Substitutions in a minibinder against 7,8-dihydroneopterin aldolase

The target is 7,8-dihydroneopterin aldolase from Alphaproteobacteria.

Target sequence: MGLSENKKQEIYFKNIELMCNIGVYKHEKEKPQRVIVNIKILLSDTVNPKNDKINETLNYNLVYTKIKEIAKSQHFNLVETLANQIFKYVISFDKITHLSVSISKPDIYGDCEEVGYKISSSEN

Starting binder sequence: MVVTVKAAVADGVAYLNIYKDGELVGDQDVPLSELRRKRISLREATELFAKEFLKGYRIISMEFTKDGRLRVVYE

A model of the two together, with the target as the first chain:
């Protein structure tokens, strides 16, 4: 019996744009600012949709909806806090084996495209 | 009856999630620094989490599957 070789299956969200109440400064507490969310999900080998049914894979609408709910749930002082709350929720889905979450602020410096934070699970 | 436990590690934290029939029924976050201080491996922490979750039940077997999850049979 040899080792199983498995294809890697990925669902990703690229550049979700949200208006979030986020930041430590007074002006940041008074109005929302734009943040960019990127999510990379590796799926379990048990995901094998043979009948073209949503219950055979990860329902990414649930993930998207919850990301928006978490982002609106409170004022966040740090992008790290928002990213970790998203990570904790998303990693709890049974079908996920690896997760990467990044949050960036694209509008805080005129000469810098963005400043961001990324958290990723270890491979194993 | 059967549950499975998934462990995912990120940013110095182990996220332990326990499932019955694919449904999340419990979770625990454990800092890796705590595991290191107690000299407990991640596998041991996963087993301890399952034992605590199933307190009051009789555990028949615990085995890690090929995909790295802990499978627990109990009654």
């Amino acid at each position: 019996m040899g080792l199983s070789e498995n294809k890697k299956q990925e669902i990703y969200f690229k550049n979700i744009e949200l208006m979030c109440n986020i930041g430590v400064y007074k002006h940041e507490k008074e109005k929302p600012q734009r943040v960019i969310v990127n999510i990379k999900i590796l799926l379990s080998d048990t995901v094998n949709p043979k009948n073209d049914k949503i219950n055979e894979t990860l329902n990414y609408n649930l993930v998207y909806t919850k990301i928006k709910e978490i982002a609106k749930s409170q004022h966040f002082n740090l992008v790290e806090t928002l990213a970790n709350q998203i990570f904790k929720y998303v990693i709890s889905f049974d079908k996920i084996t690896h997760l990467s979450v990044s949050i960036s602020k694209p509008d805080i410096y005129g000469d810098c495209e963005e400043v961001g934070y990324k958290i990723s699970s270890s491979e194993n | 009856m059967v549950v499975t436990v998934k462990a995912a590690v990120a940013d110095g934290v182990a996220y332990l999630n326990i499932y019955k029939d694919g449904e999340l029924v419990g979770d625990q976050d454990v800092p890796l620094s705590e595991l290191r201080r107690k000299r407990i491996s991640l596998r041991e922490a996963t087993e301890l989490f399952a034992k605590e979750f199933l307190k009051g039940y009789r555990i028949i077997s615990m085995e890690f599957t090929k995909d790295g999850r802990l499978r627990v049979v109990y009654e």

All structures and binding effects described here are computed predictions, not experimental measurements.

1. The first template is the starting binder. Its Y19, on strand 2, hydrogen-bonds to the backbone of target S92 and rests against target D94, while its D29, on strand 3, forms a salt bridge with target K88. Does making Y19D and D29E together cost any predicted binding?

Result: Yes, a great deal, and no reliable complex is modelled. Aspartate lacks tyrosine's reach and would bring negative charge near target D94. That may be the problem, although the longer E29 could also contribute.

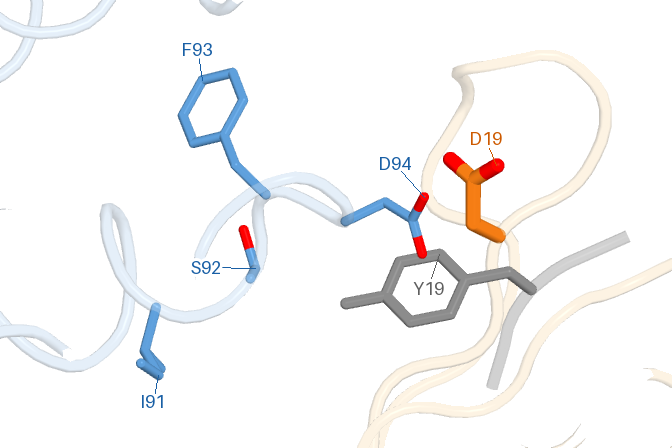
Y19D near target I91, S92, F93 and D94, with the old side chain gray, the new one orange and target residues blue. These views use one predicted model apiece and draw its polar contacts as dashes; the discussion ignores those that don't recur across predictions.

2. Binder K6, on strand 1, donates hydrogen bonds to the backbone of target I91, F93 and I96. What is the verdict on K6L?

Result: Highly detrimental to predicted binding, with the binder's placement now uncertain. Lysine's charged tip suits a cluster of backbone carbonyl oxygens, and leucine probably fails because it has nothing to donate to them.

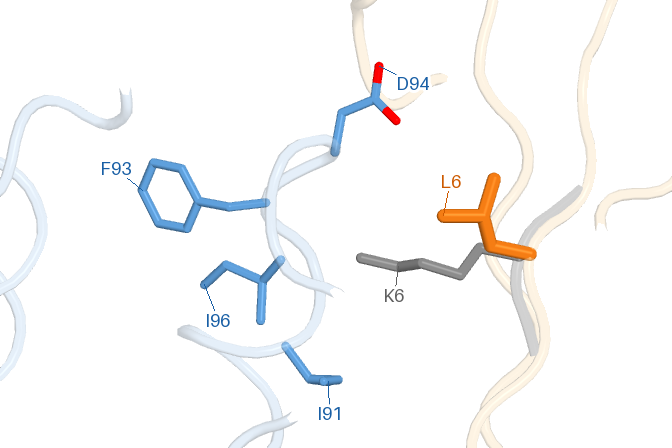
K6L overlaid on the template's pose, with target I91, F93, D94 and I96.

3. Binder V9, on strand 1, pairs its backbone with that of target S122, and binder D29 pairs its charge with target K88. Is the V9S, D29R mutant predicted to bind more strongly than the template?

Result: No, far more weakly, and it has no convincing docked structure. Arginine would turn an attraction to target K88 into repulsion, while serine favors a strand less than valine does. Either could be responsible.

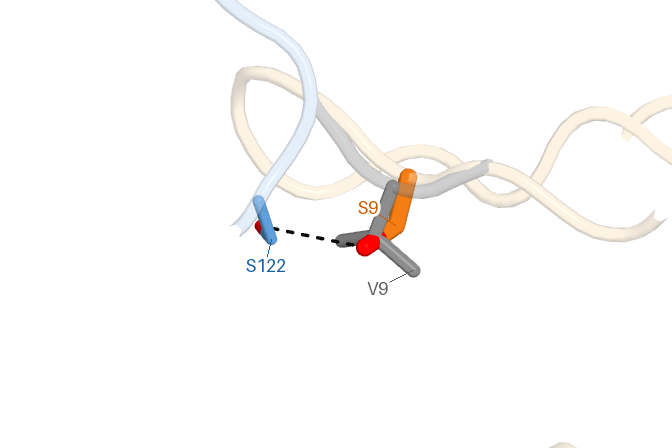
V9S beside target S122.

4. Is V9T, at the binder position that makes a backbone hydrogen bond with target S122, a predicted upgrade?

Result: No, more of a sidegrade, so the template keeps valine. T9 preserves the backbone pairing and adds a side-chain hydrogen bond to target S122. Threonine's valine-like branching probably maintains the strand, while its new bond may only replace one with water.

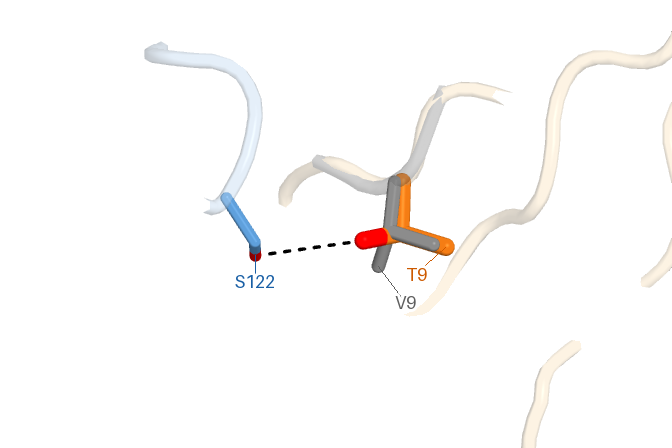
V9T next to target S122.

5. Binder R69, on strand 5, forms a salt bridge with target D94 and hydrogen-bonds to that residue's backbone. Relative to the template, is the R69L mutant predicted to be a tighter or a looser binder?

Result: Looser, and the model cannot place it with confidence. Leucine offers neither positive charge nor hydrogen-bond donors, so it seems a poor partner for this acidic spot on a target loop.

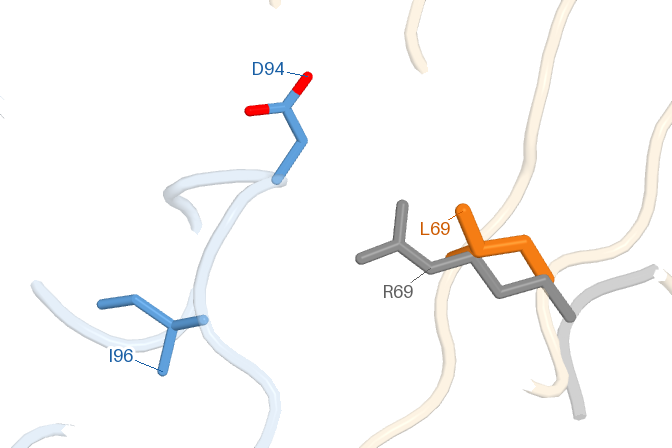
R69L with target D94 and I96.

6. Binder G56 lies in a loop and has no lasting contact with the target. Does G56D cost anything in predicted binding?

Result: No cost; modelled binding holds about level, and the template is unchanged. D56 also stays clear of the target, which probably explains why the added charge matters so little.

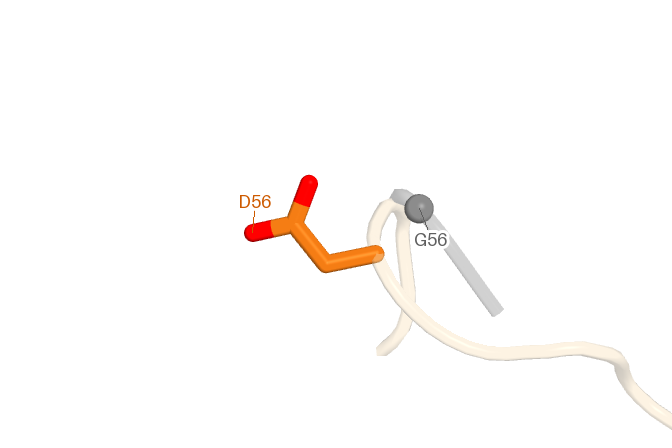
G56D, with no target residue close enough to be shown.

7. Binder Y19 touches target S92 and D94, and binder R69 supplies the salt bridge to that same aspartate. What is the verdict on Y19R with R69S?

Result: Severely detrimental in the prediction, which yields no dependable binding arrangement. Both the aromatic ring and the established arginine are gone from around target D94. A positive charge at binder position 19 apparently cannot compensate, though the two effects cannot be separated.

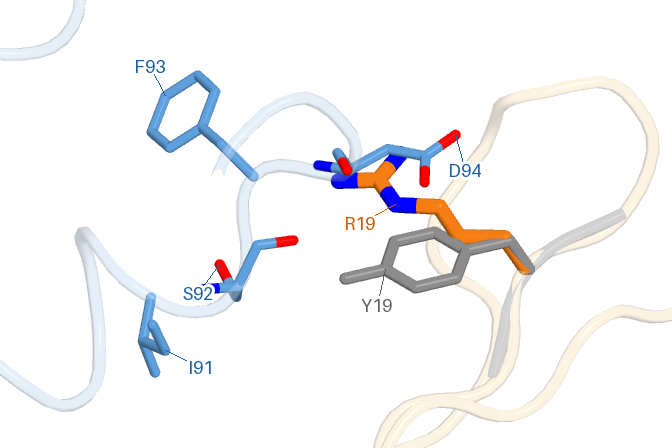
Y19R overlaid on the template's pose, with target I91, S92, F93 and D94.

8. Binder D11, in a loop, hydrogen-bonds to target Y117 and lies against target I119. Binder D67, in another loop, makes no consistent target contact. Is the D11N, D67E mutant a stronger predicted binder than the template?

Result: Yes, stronger, and it becomes the template with both substitutions. N11 keeps the aspartate's contacts without its charge. E67 reaches target S44 and T97, hydrogen-bonding to S44 and to the backbone of target D45, despite D45's like charge. Glutamate's extra length is a plausible source of the gain, but removing the charge at binder position 11 may also help.

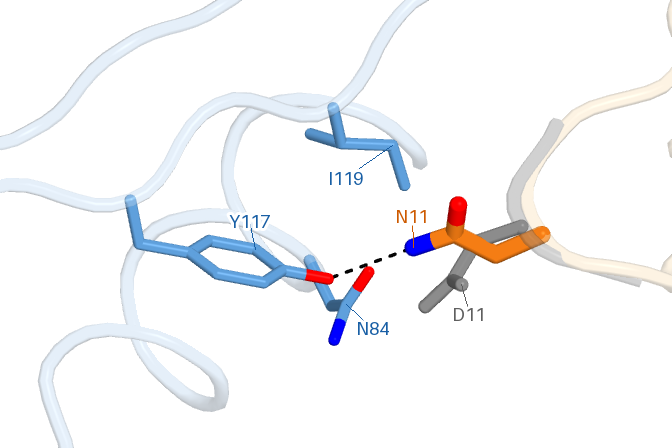
D11N among target N84, Y117 and I119.

9. In the new template, binder R69 still engages both the side chain and the backbone of target D94. Is R69Q a predicted upgrade?

Result: No, a major downgrade. Q69 only grazes target D94, and binder E67 no longer sits against target S44 and T97. Glutamine can donate hydrogen bonds, but it is shorter and neutral, and losing the arginine appears to loosen the neighboring contacts too.

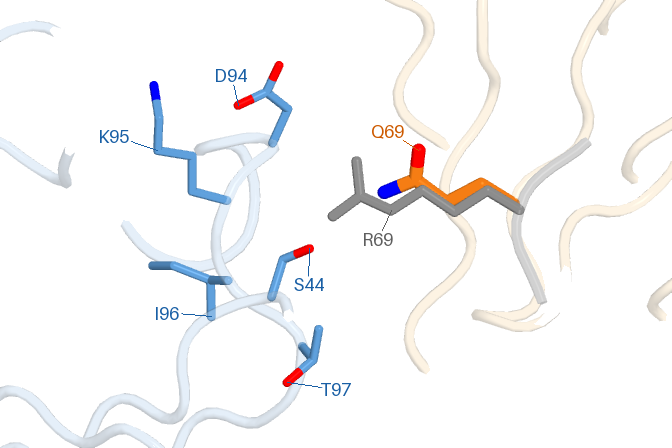
R69Q with target S44, D94, K95, I96 and T97.

10. R69N replaces the same binder arginine, the salt-bridge partner of target D94, with a small amide. Relative to the template, is predicted binding tighter or looser?

Result: Much looser, with no well-defined complex. Leucine, glutamine and asparagine have each fallen short here, suggesting that the position needs arginine's reach and positive charge, and that polarity alone is insufficient.

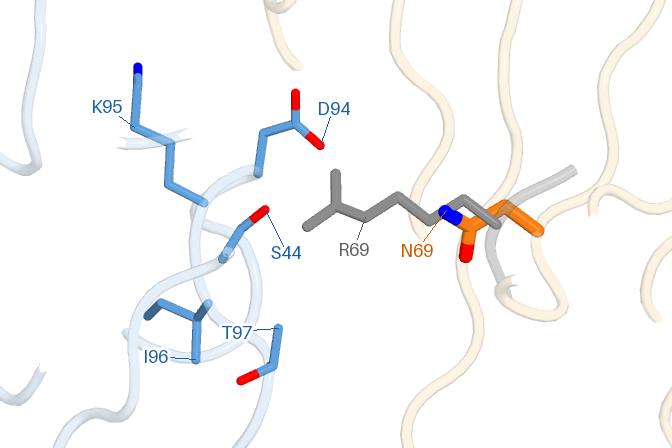
R69N with target S44, D94, K95, I96 and T97.

11. Binder G22, in a loop, just brushes target D94, and binder L24, on strand 3, has only marginal contact with target S92. Do G22D and L24M together cost any predicted binding?

Result: Yes, modelled binding declines. D22 puts a negative charge close to target D94, M24 remains at the fringe of target S92, and binder E67 loses its packing against target T97. Repulsion is a reasonable explanation, although lost glycine flexibility or the methionine could play a part.

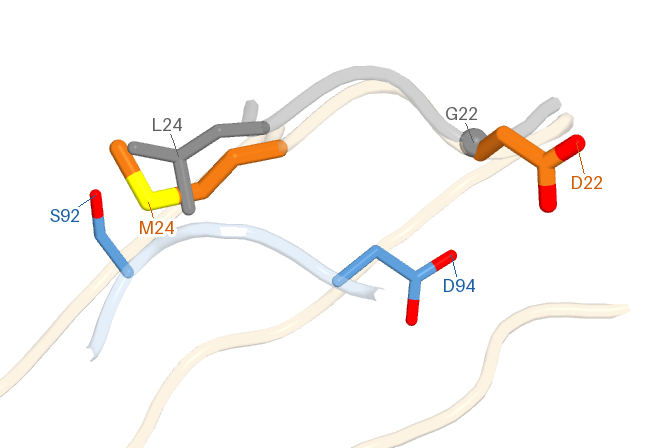
G22D and L24M near target S92 and D94.

12. Binder A10, on strand 1, nestles against target F87 and I119, while binder D29 forms the salt bridge to target K88. What is the verdict on A10R with D29G?

Result: Very detrimental to predicted binding, and no trustworthy pose emerges. A large, charged arginine probably fits badly where a methyl group met nonpolar side chains, and glycine removes the salt bridge. Their shares of the loss are unknown.

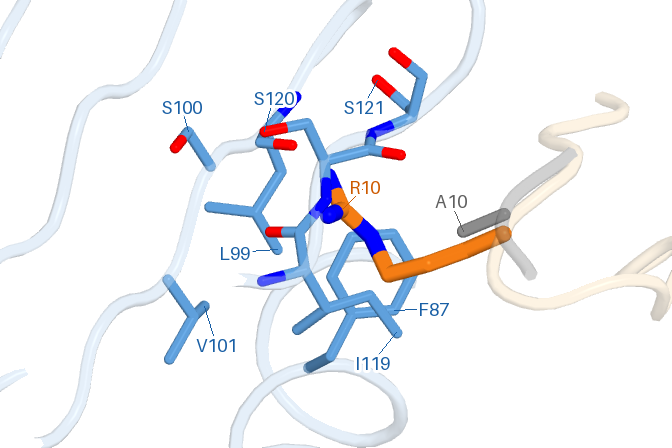
A10R overlaid on the template's pose, with target F87, L99, S100, V101, I119, S120 and S121.

13. Binder K6 hydrogen-bonds to the backbone of target I91, F93 and I96. Binder Y15, on strand 2, lies along the target helix at F87, K88 and I91. Is the K6L, Y15F mutant predicted to bind more strongly than the template?

Result: No, far more weakly, and its position on the target is unresolved. K6L alone caused a large predicted loss in the starting binder and could account for this one. The mutant therefore says little about whether the hydroxyl of binder Y15 matters.

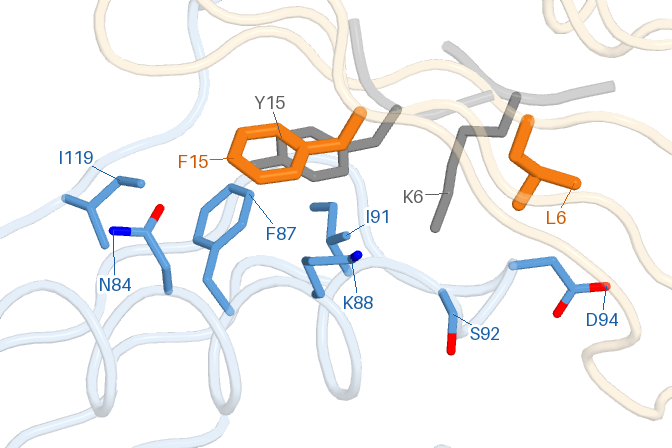
Y15F and K6L with target N84, F87, K88, I91, S92, D94 and I119.

14. Binder E67 hydrogen-bonds to target S44 and the backbone of target D45, near that aspartate's charge, and also touches target T97. Is E67L a predicted upgrade?

Result: No, a downgrade. L67 keeps only a glancing contact with target D45. Leucine removes the like-charge pairing but also the hydrogen bonds, so glutamate's polar contacts seem to be worth more than any repulsion costs.

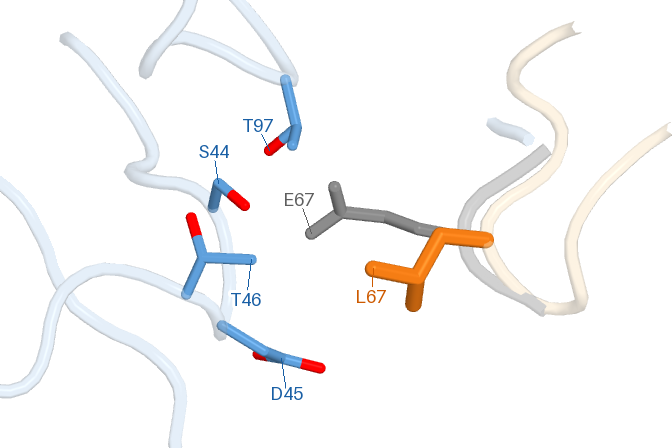
E67L beside target S44, D45, T46 and T97.

15. In the current template, binder V9 uses its backbone to hydrogen-bond with both the backbone and the side chain of target S122. Is V9T in this setting a tighter or a looser predicted binder?

Result: Neither; modelled affinity roughly matches the template, and valine stays. T9 retains the backbone pairing and bonds to target S122 through its hydroxyl. As before, the shared backbone contact seems to matter more than the choice between these similar side chains.

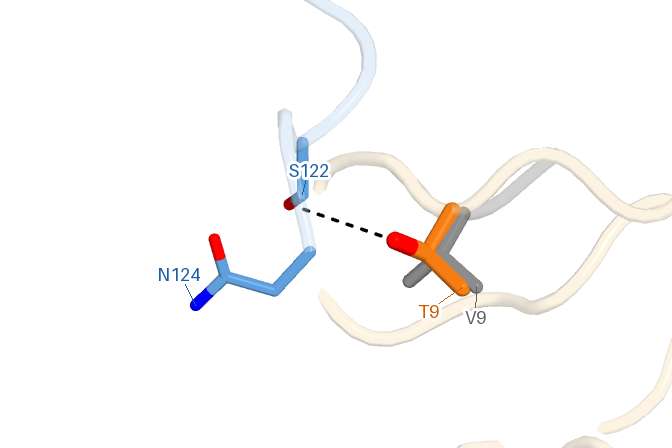
V9T with target S122 and N124.

16. Does K6V, which replaces the binder lysine bonded to the backbone of target I91, F93 and I96, cost any predicted binding?

Result: Yes, heavily, and no credible docking is found. Valine is well suited to strands but, like leucine, has no side-chain donor. The similar outcomes point to the lysine's amino group as the likely requirement.

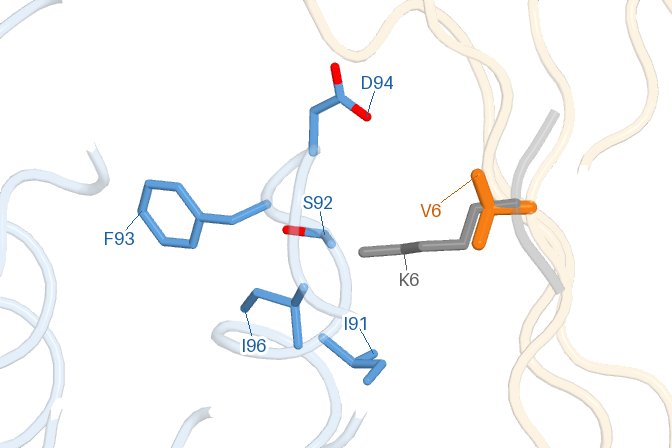
K6V with target I91, S92, F93, D94 and I96.

17. Binder N17, on strand 2, rests against target S92. What is the verdict on N17F?

Result: Beneficial for predicted binding, and this mutant becomes the template. F17 keeps the contact with target S92 and extends onto target I91, while binder Y15 gives up its own contact with I91. The phenyl ring probably covers this nonpolar part of the helix better than a small amide can.

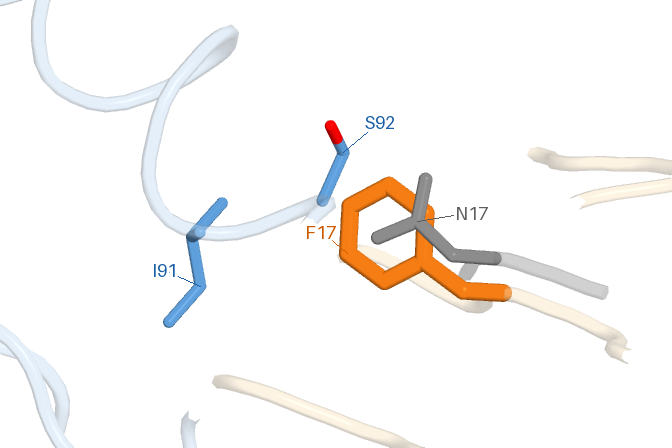
N17F against target I91 and S92.

The best design overall carries D11N, N17F and D67E. It is predicted to bind far better than the starting binder, with a confidently modelled interface.

Final binder sequence: MVVTVKAAVANGVAYLFIYKDGELVGDQDVPLSELRRKRISLREATELFAKEFLKGYRIISMEFTKEGRLRVVYE

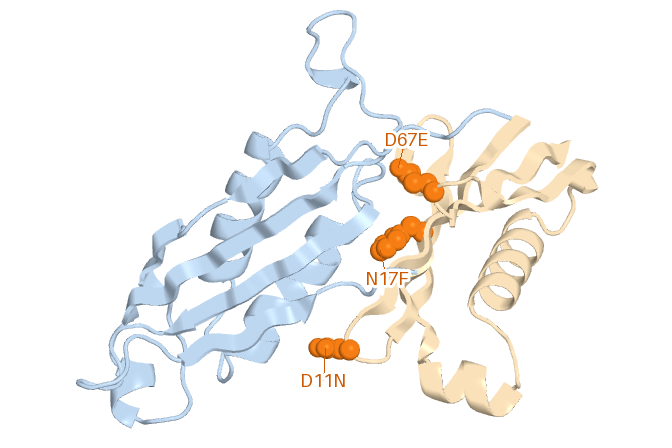
The whole final complex, with the target pale blue, the binder pale orange and side chains that differ from the start shown as orange spheres.

What does this target want from a binder? The predictions favor long, positively charged donors at the target loop around D94. Binder K6 meets the backbone of target I91, F93 and I96, while binder R69 pairs with target D94 and bonds to the backbone of D94 and I96. Every mutant that replaces either residue has weaker predicted binding. Nearby, glutamate is favored over leucine at binder position 67, facing target S44, D45 and T97.

Along the target helix, the predictions favor phenylalanine over asparagine at binder position 17, against target I91 and S92. The best model also retains aromatic Y15 and Y19, small A8 and A10, and acidic D29 opposite target K88, with binder N11 bonding to target Y117. None of these residues was varied alone, so their individual importance is less certain. Binder position 9 pairs with the backbone of target S122 and accepts valine or threonine.

The changes most clearly disfavored are shorter, neutral side chains at binder positions 6 and 69. The paired substitutions also suggest avoiding added negative charge near target D94, positive charge opposite target K88, and bulky charged groups against target F87 and I119.